Editing a minibinder against a PIN family toxin

The target is the PIN family toxin component of a toxin-antitoxin system from a Caldilineaceae bacterium.

Target sequence: MRITLDTNQFLRALMRPPELATFIMSWQAQHFRVVCSAPLLEEYELVLKYPKISTLIYPELRRLFLTQLSHEMELVILPKIAPICRDPDDDKVIATAVFGHVDYLATTDEDLRATSVARLLDENGITLTTIDDFLAMLG

Starting binder sequence: MSLFALLSSARFSFVLEFTRAYVYIMGRKRGLSEEEAERSAEALVRRMIRIIEENRGDSRKAMRKAYRALMEYIRENR

A model of the two together, with the target as the first chain:
């Protein structure tokens, strides 16, 4: 089972310690793989520097999560991009999910439910979810 | 030592470090003293070390049991 998190779902996991612990431990137990790309990781790093965000996260848990991400994530190398989506910010996460062959893309972004994007995701066997629904599915 | 063995050792070391931090932080959030939170964290870490040692021949089973121990703690202390 393979998942990519959009930046908002990544932040949601970090901000809630019991849910973060469940995600990390399920990942360490090899219940799933986390798939990322360089552009997506760059966005994660950028948003973690925002003062509003950094004050909402326990520094030690952030450090440990980033350590696990750096060691355990699966990096997909994106081809030089053909346009997938009208919003360039959405292109990196969709490209990561598609070229990473993920089963799940965690997001609440309504723009990814547009007809052309929804068809692309369906054709590639990718199910939209949230981090909360994903964790509930793991049991 | 094989690459697989090194990777497995790194996973257990990480799990123990994460468990210690999580239990300490949540204990302090619940109002435990530094000493009480540290004792609580160390108790679960020692339990996980016993699990890992008892299941040394089957690293996947050891990890599943360590996972369950922390999930049990989370449920009991939400």
């Amino acid at each position: 089972m393979r998942i990519t998190l959009d930046t908002n779902q990544f932040l949601r996991a970090l901000m809630r310690p019991p849910e973060l612990a469940t995600f990390i431990m399920s990942w360490q137990a090899q219940h799933f793989r986390v798939v990322c790309s360089a552009p997506l990781l760059e966005e994660y790093e950028l948003v973690l520097k925002y003062p509003k965000i950094s004050t909402l996260i326990y520094p030690e848990l952030r450090r440990l999560f980033l350590t696990q991400l750096s060691h355990e994530m699966e990096l997909v190398i994106l081809p030089k991009i053909a346009p997938i989506c009208r919003d360039p910010d959405d292109d990196k996460v969709i490209a990561t999910a598609v070229f990473g062959h993920v089963d799940y893309l965690a997001t609440t972004d309504e723009d990814l439910r547009a007809t052309s994007v929804a068809r692309l995701l369906d054709e590639n066997g990718i199910t939209l979810t949230t981090i909360d629904d994903f964790l509930a599915m793991l049991g | 030592m094989s690459l697989f063995a090194l990777l497995s050792s790194a996973r257990f070391s990480f799990v123990l470090e994460f468990t210690r931090a999580y239990v300490y932080i949540m204990g302090r959030k619940r109002g435990l003293s530094e000493e009480e939170a540290e004792r609580s964290a160390e108790a679960l870490v020692r339990r996980m070390i016993r699990i890992i040692e008892e299941n040394r021949g089957d690293s996947r089973k050891a990890m599943r049991k360590a996972y369950r121990a922390l999930m049990e703690y989370i449920r009991e202390n939400r």

All structures and binding effects described here are computed predictions, and none has been measured.

1. Can M to L at position 63 of the binder be regarded as beneficial for engaging the target? Prediction: No, it is inconsequential. On the binder's third helix, M63 rests against the target's Q28 and A29. The shorter leucine keeps only A29, and binder M71 loses target M25, but these contacts appear dispensable. The starting design remains the baseline.

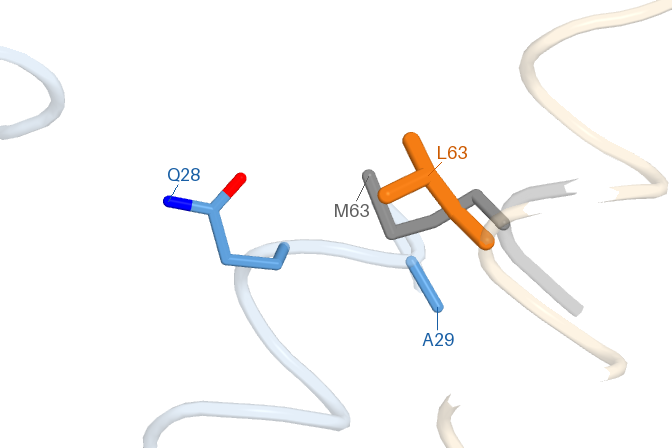
M to L at position 63 beside target Q28 and A29, with the old side chain gray, the new one orange and target residues blue. These views use one predicted model apiece and draw its polar contacts as dashes; the discussion ignores those that don't recur across predictions.

2. Quick check on F to L at position 14, F to M at 18 and I to Y at 25: gain, loss or wash? Prediction: A large loss, with no reliable bound arrangement. On the binder's first helix, F14 covers target I24, Q28, L64 and Q68, F18 covers A21, I24, L61 and L64, and I25 meets Y58 and L61. Removing both rings while enlarging position 25 probably spoils this largely hydrophobic fit.

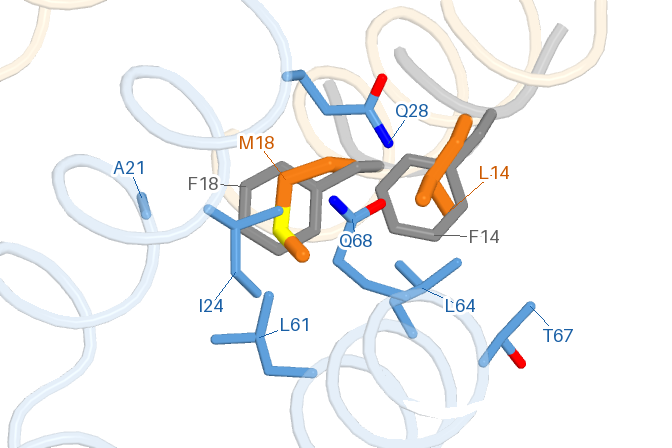
F to L at position 14 and F to M at 18, near target I24, Q28, L61 and L64.

3. Is the combination of R to H at position 11, F to K at 14 and I to L at 25 an upgrade? Prediction: No, a steep downgrade, and the binder cannot be placed with confidence. Its R11 normally hydrogen-bonds to target Q28 and forms a salt bridge with E72. Histidine is shorter and mostly uncharged, while lysine brings charge to the patch that binder F14 covers. Either could contribute.

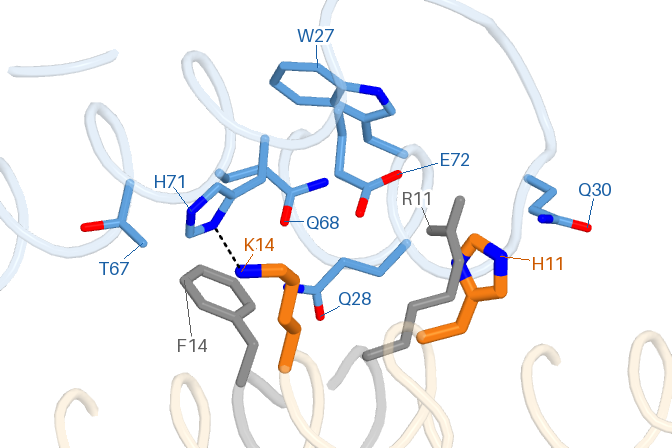
R to H at position 11 and F to K at 14, near target Q28, Q68 and E72.

4. Does A to K at position 21 weaken the interaction? Prediction: Yes, it weakens it. The binder's A21, on the first helix, only grazes target E60, L61 and L64. Lysine packs against L64, binder Y22 gains target L61, and binder E17 is no longer close to the like-charged target E60. These changes look helpful and do not explain the decline; a long, charged side chain may be awkward beside the leucines.

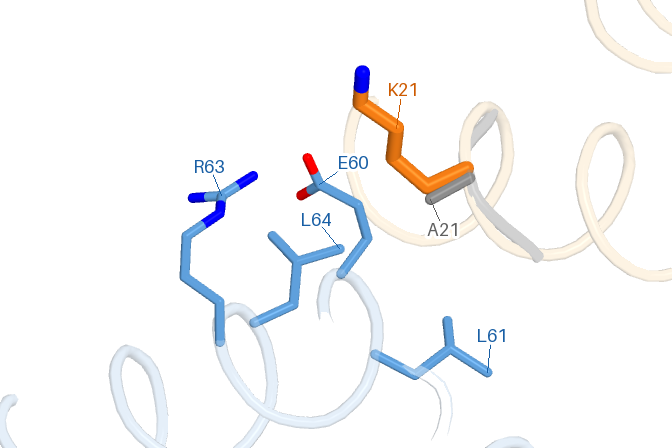
A to K at position 21, near target E60, L61, R63 and L64.

5. Should the variant with L to M at position 70 bind worse than the baseline? Prediction: No, it should bind better. Both side chains reach from the binder's third helix to target M25, so the contacts alone give no reason. Flexible, unbranched methionine may settle more snugly against it. This variant becomes the baseline.

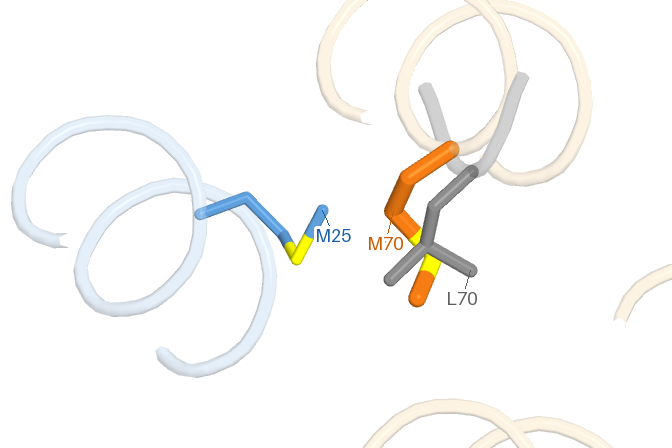
L to M at position 70, beside target M25.

6. How would R to K at position 11, F to Y at 18 and Y to V at 22 change the interaction? Prediction: They would weaken it greatly, leaving no dependable model of the complex. In the baseline, binder Y22 lies against target P17, P18 and A21, a surface that valine may be too small to cover. The other edits add a hydroxyl at a hydrophobic site and remove the arginine that links target Q28 and E72.

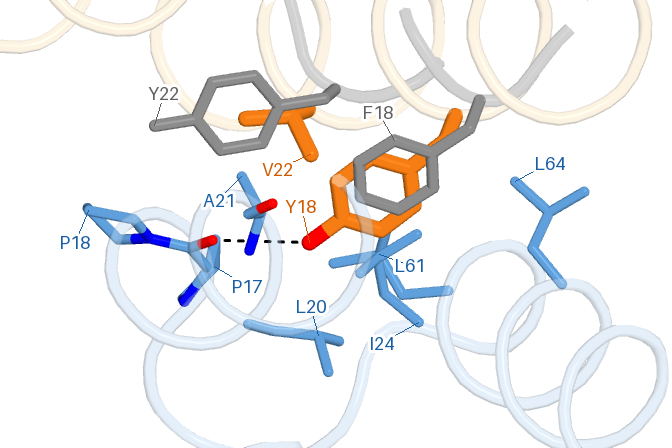
F to Y at position 18 and Y to V at 22, near target P17, P18, A21 and L61.

7. Can K to R at position 29 be considered beneficial? Prediction: No, it makes little difference. The binder's K29, on the first helix, brushes target Y58. Arginine keeps the charge and also approaches P17 and P18, but all these touches are faint. The baseline is unchanged.

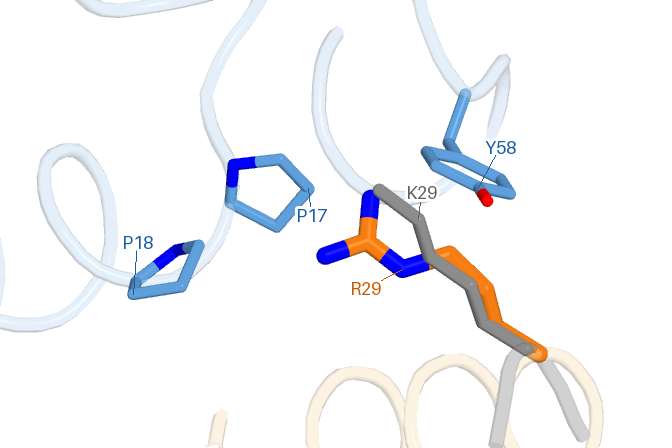
K to R at position 29, near target P17, P18 and Y58.

8. Gain, loss or wash for K to R at position 29, R to E at 64 and I to T at 74? Prediction: Gain. Binder R29 now packs against target P17 and Y58, although binder M26 lets go of P17. On the third helix, E64 hydrogen-bonds to target H31 where arginine had no stable partner, and T74 settles on target P18, which isoleucine only skimmed. Since the edit at 29 is neutral alone, the benefit probably needs at least one of the others. All three enter the baseline.

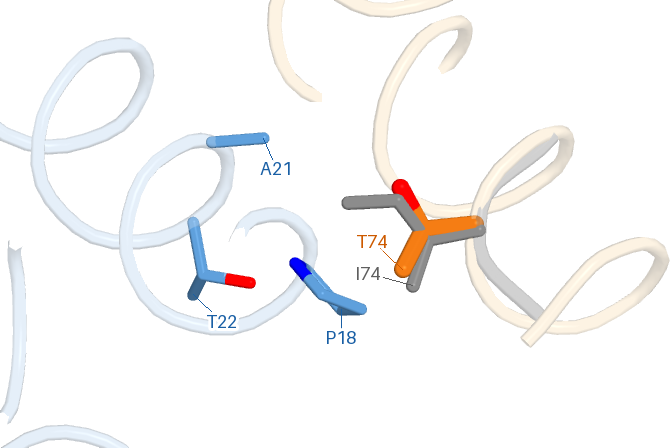
I to T at position 74, near target P18, A21 and T22.

9. Is F to K at position 18 an upgrade? Prediction: No, a severe downgrade, with no trustworthy placement on the target. Binder F18 sits among target L20, A21, I24, L61 and L64, all nonpolar. Lysine would give up the ring's broad packing and bury a charge there. As a lone edit, it gives direct evidence that this position matters in the model.

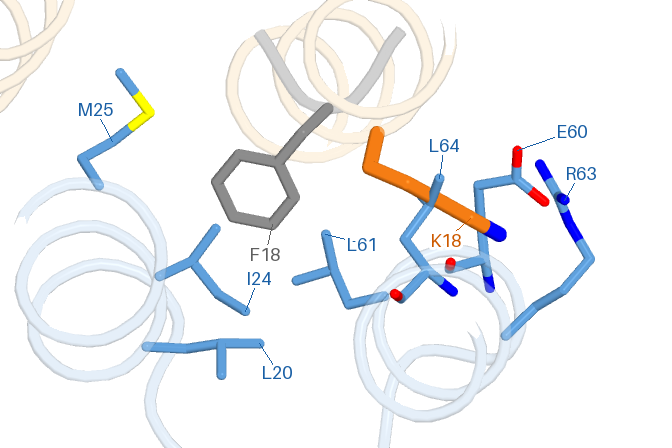
F to K at position 18, overlaid on the earlier design's pose, near target L20, I24, L61 and L64.

10. Do F to L at positions 14 and 18 and E to K at 64 weaken the interaction? Prediction: Yes, greatly. Binder L14 loses target I24 and Q28, while binder L18 loses target L20 and L61 and picks up M25. Binder K64 drops the hydrogen bond to target H31, and the binder's Y67, T74 and R78 lose target H31, P18 and E19, respectively. Hydrophobicity alone may not replace the rings, though the charge reversal could share responsibility.

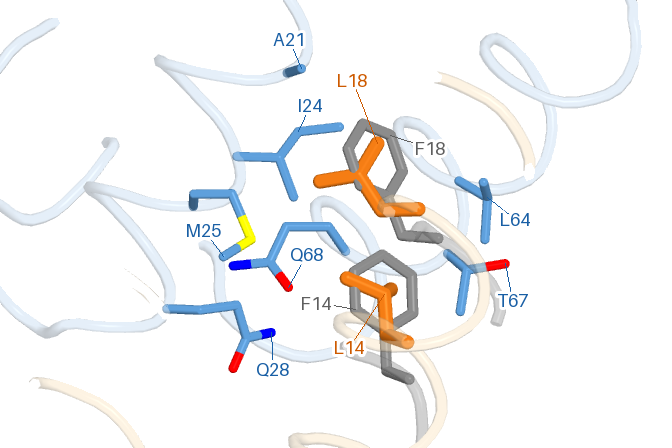
F to L at positions 14 and 18, near target I24, M25, Q28 and L64.

11. Should the variant with M to S at position 63, T to L at 74 and R to N at 78 bind worse than the baseline? Prediction: Yes, worse. Binder S63 keeps target A29 but loses Q28, and binder L74 trades target P18 for A21. At the binder's tail, neutral N78 forfeits the salt bridge to target E19 and the packing on P18. Binder M26 takes over target P17 and Y58 from R29 but also leaves P18. Loosening around P18 and E19 is a plausible cause.

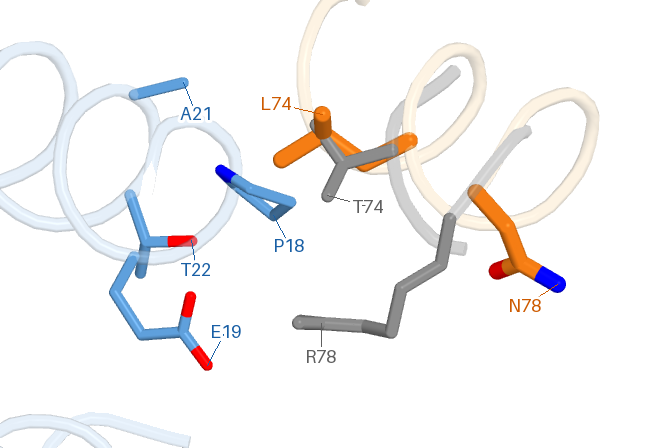
T to L at position 74 and R to N at 78, near target P18, E19, A21 and T22.

12. How would R to K at position 11, S to I at 13 and T to D at 74 change the interaction? Prediction: They would weaken it sharply. The binder shifts on the target, and none of the new side chains finds a lasting partner; S13 had none either. Despite keeping its charge, binder K11 loses target Q28 and E72. Binder D74 loses target P18, and binder R78 loses its salt bridge to E19. Arginine's reach may be missed, and aspartate may sit poorly near the acidic E19.

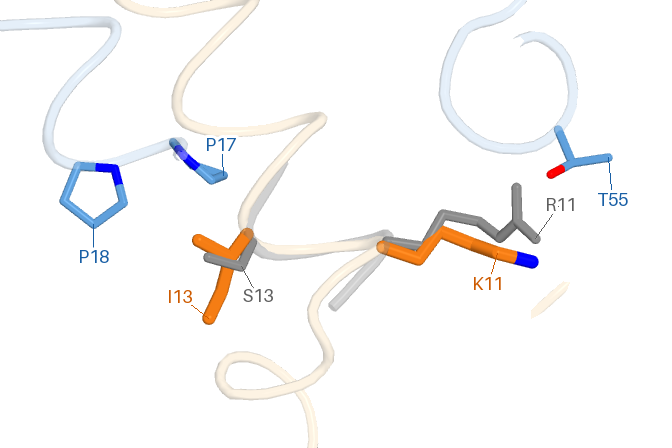
R to K at position 11 and S to I at 13, with the old binder overlaid on the new pose and target P17, P18 and T55 drawn.

13. Can R to W at position 11, E to L at 17 and I to L at 25 be regarded as beneficial? Prediction: No, they are highly detrimental, and no convincing complex emerges. Binder E17 lies near the like-charged target E60, but it also forms a salt bridge with R63 and packs on L64. The edits remove that bridge and the one from binder R11 to target E72, which nonpolar side chains cannot replace. The effect of reshaping position 25 cannot be separated out.

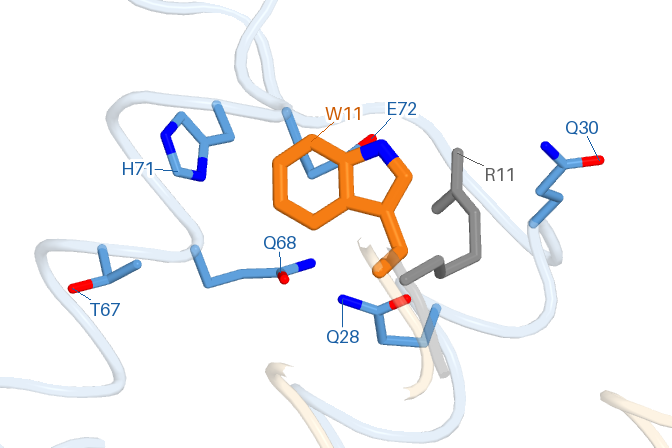
R to W at position 11, overlaid on the earlier design's pose, near target Q28, Q30 and E72.

14. Quick check on F to Y at position 14: gain, loss or wash? Prediction: Wash. The binder's tyrosine preserves the packing against target I24, Q28, L64, T67 and Q68 and adds a hydrogen bond to the backbone of L64. That bond may merely repay the cost of taking the hydroxyl out of water. The baseline keeps F14.

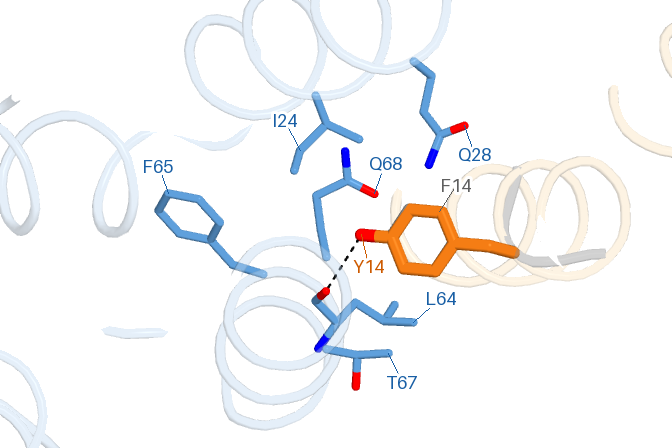
F to Y at position 14, near target I24, Q28, L64, T67 and Q68.

15. Is A to K at position 66 an upgrade? Prediction: No, a major downgrade. On the third helix, binder A66 has only a glancing contact with target M25, and lysine makes no stable one. Binder R29 loses target P17 and Y58, and binder M63 loses target A29, although binder R11 gains a hydrogen bond to the target's Q28 backbone and binder F18 reaches target M25. The effect seems indirect: lysine may disturb how the binder's helices pack together.

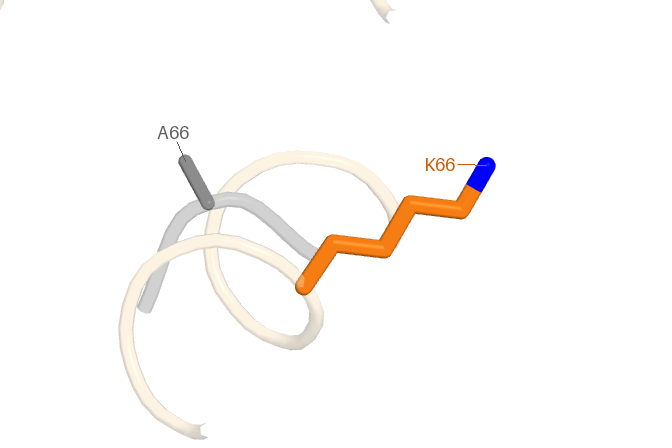
A to K at position 66, with the old binder overlaid on the new pose and no target residue near enough to draw.

16. Do E to W at position 17, Y to F at 22 and R to V at 29 weaken the interaction? Prediction: Yes, drastically, and the binder's position becomes uncertain. Tryptophan cannot form binder E17's salt bridge with target R63, and valine probably falls short of target P17 and Y58. Phenylalanine retains the ring facing the target's prolines and looks the mildest edit, but it is not tested alone.

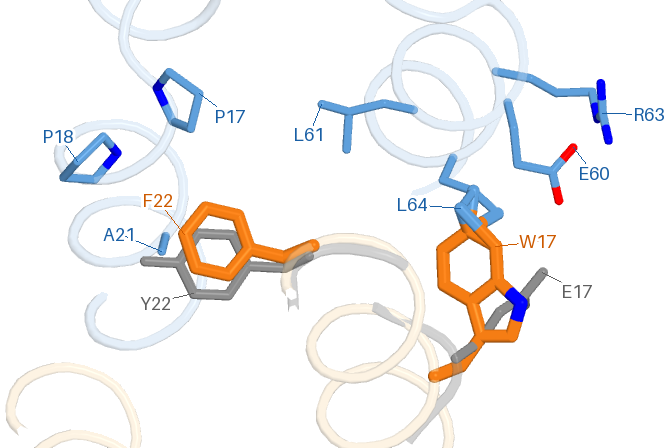
E to W at position 17 and Y to F at 22, near target P17, P18, E60 and R63.

17. Should the variant with E to R at position 17, F to Y at 18 and M to I at 70 bind worse than the baseline? Prediction: Yes, far worse. Binder R17 keeps target L64 and hydrogen-bonds to Q68, but the bridge to R63 is gone. Binder Y18 holds target L20 and L61 while losing A21, I24 and L64, and binder I70 hardly reaches target M25. The new hydrogen bond seems poor compensation for so much lost contact.

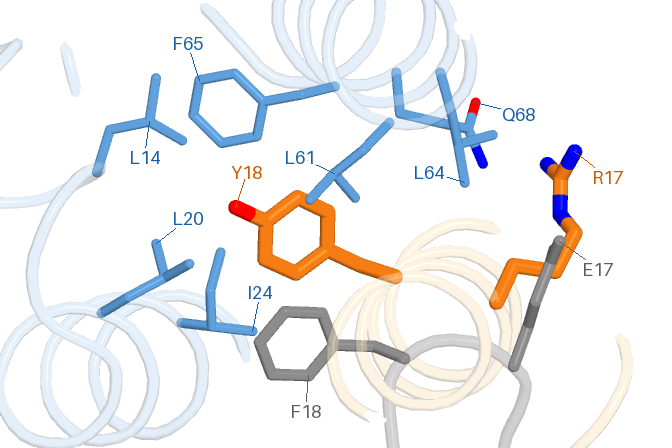
E to R at position 17 and F to Y at 18, near target L20, I24, L61, L64 and Q68.

18. How would F to Q at position 14, I to W at 25 and Y to N at 67 change the interaction? Prediction: They would weaken it substantially. Binder Q14 exchanges the ring's packing for a hydrogen bond to target H71. Binder N67 packs on target M25 and bonds to its backbone, but gives up S26 and H31. Binder W25 adds target P17 to Y58 and L61, while binder R11 loses its hydrogen bond to target Q28. The new contacts apparently cannot make up for the missing rings.

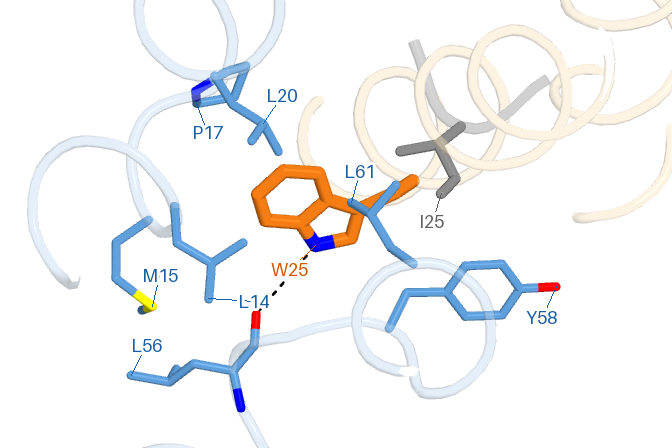
I to W at position 25, near target P17, L20, Y58 and L61.

19. Can F to L at position 14, Y to L at 22 and M to L at 71 be regarded as beneficial? Prediction: No, they are strongly detrimental, and the model finds no credible binding mode. Leucine offers less surface than the binder rings that face target I24 and L64 at one site and P17 and P18 at the other. It may also fit target T22 differently from binder M71. Reduced packing is a likely cause, though no single edit can be blamed.

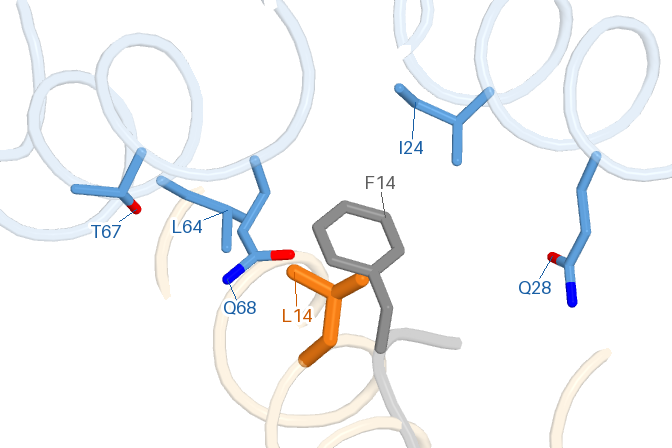
F to L at position 14, near target I24, Q28, L64, T67 and Q68.

The best design overall is the baseline from step 8, carrying K to R at position 29, R to E at 64, L to M at 70 and I to T at 74. It is predicted to bind far better than the starting design, with a confidently modelled interface.

Final binder sequence: MSLFALLSSARFSFVLEFTRAYVYIMGRRRGLSEEEAERSAEALVRRMIRIIEENRGDSRKAMEKAYRAMMEYTRENR

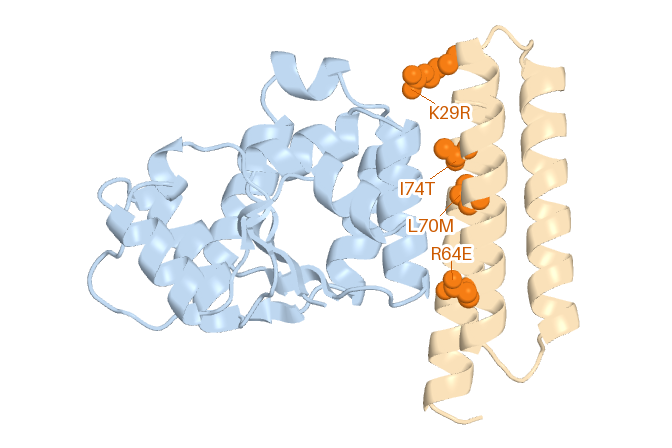
The whole final complex, with the target pale blue, the binder pale orange and side chains that differ from the start as orange spheres.

For this target, the predictions favor a hydrophobic, aromatic center on the binder's first helix. Binder F18 fills the patch formed by target L20, A21, I24, L61 and L64, and either F or Y at 14 covers the neighboring surface toward Q28 and Q68. Binder Y22 and I25 extend the packing to the target's prolines and Y58, and binder V15 meets target M25 and Q28. On the third helix, methionine is favored over leucine at 70 against target M25, with binder Y67 spanning target M25, S26 and H31. Position 63 accepts M or L.

Around that center, the favored design pairs binder R11 with target Q28 and E72, binder E17 with target R63, and binder R78 with target E19. Binder R29, E64 and T74 help as a set, meeting target P17 and Y58, H31, and P18, respectively.

The predictions argue most directly against lysine at binder positions 18, 21 and 66, even though the last two hardly touch the target as alanines. They also disfavor replacing the aromatic rings with smaller side chains or giving up the salt bridges, although that evidence comes from combined edits.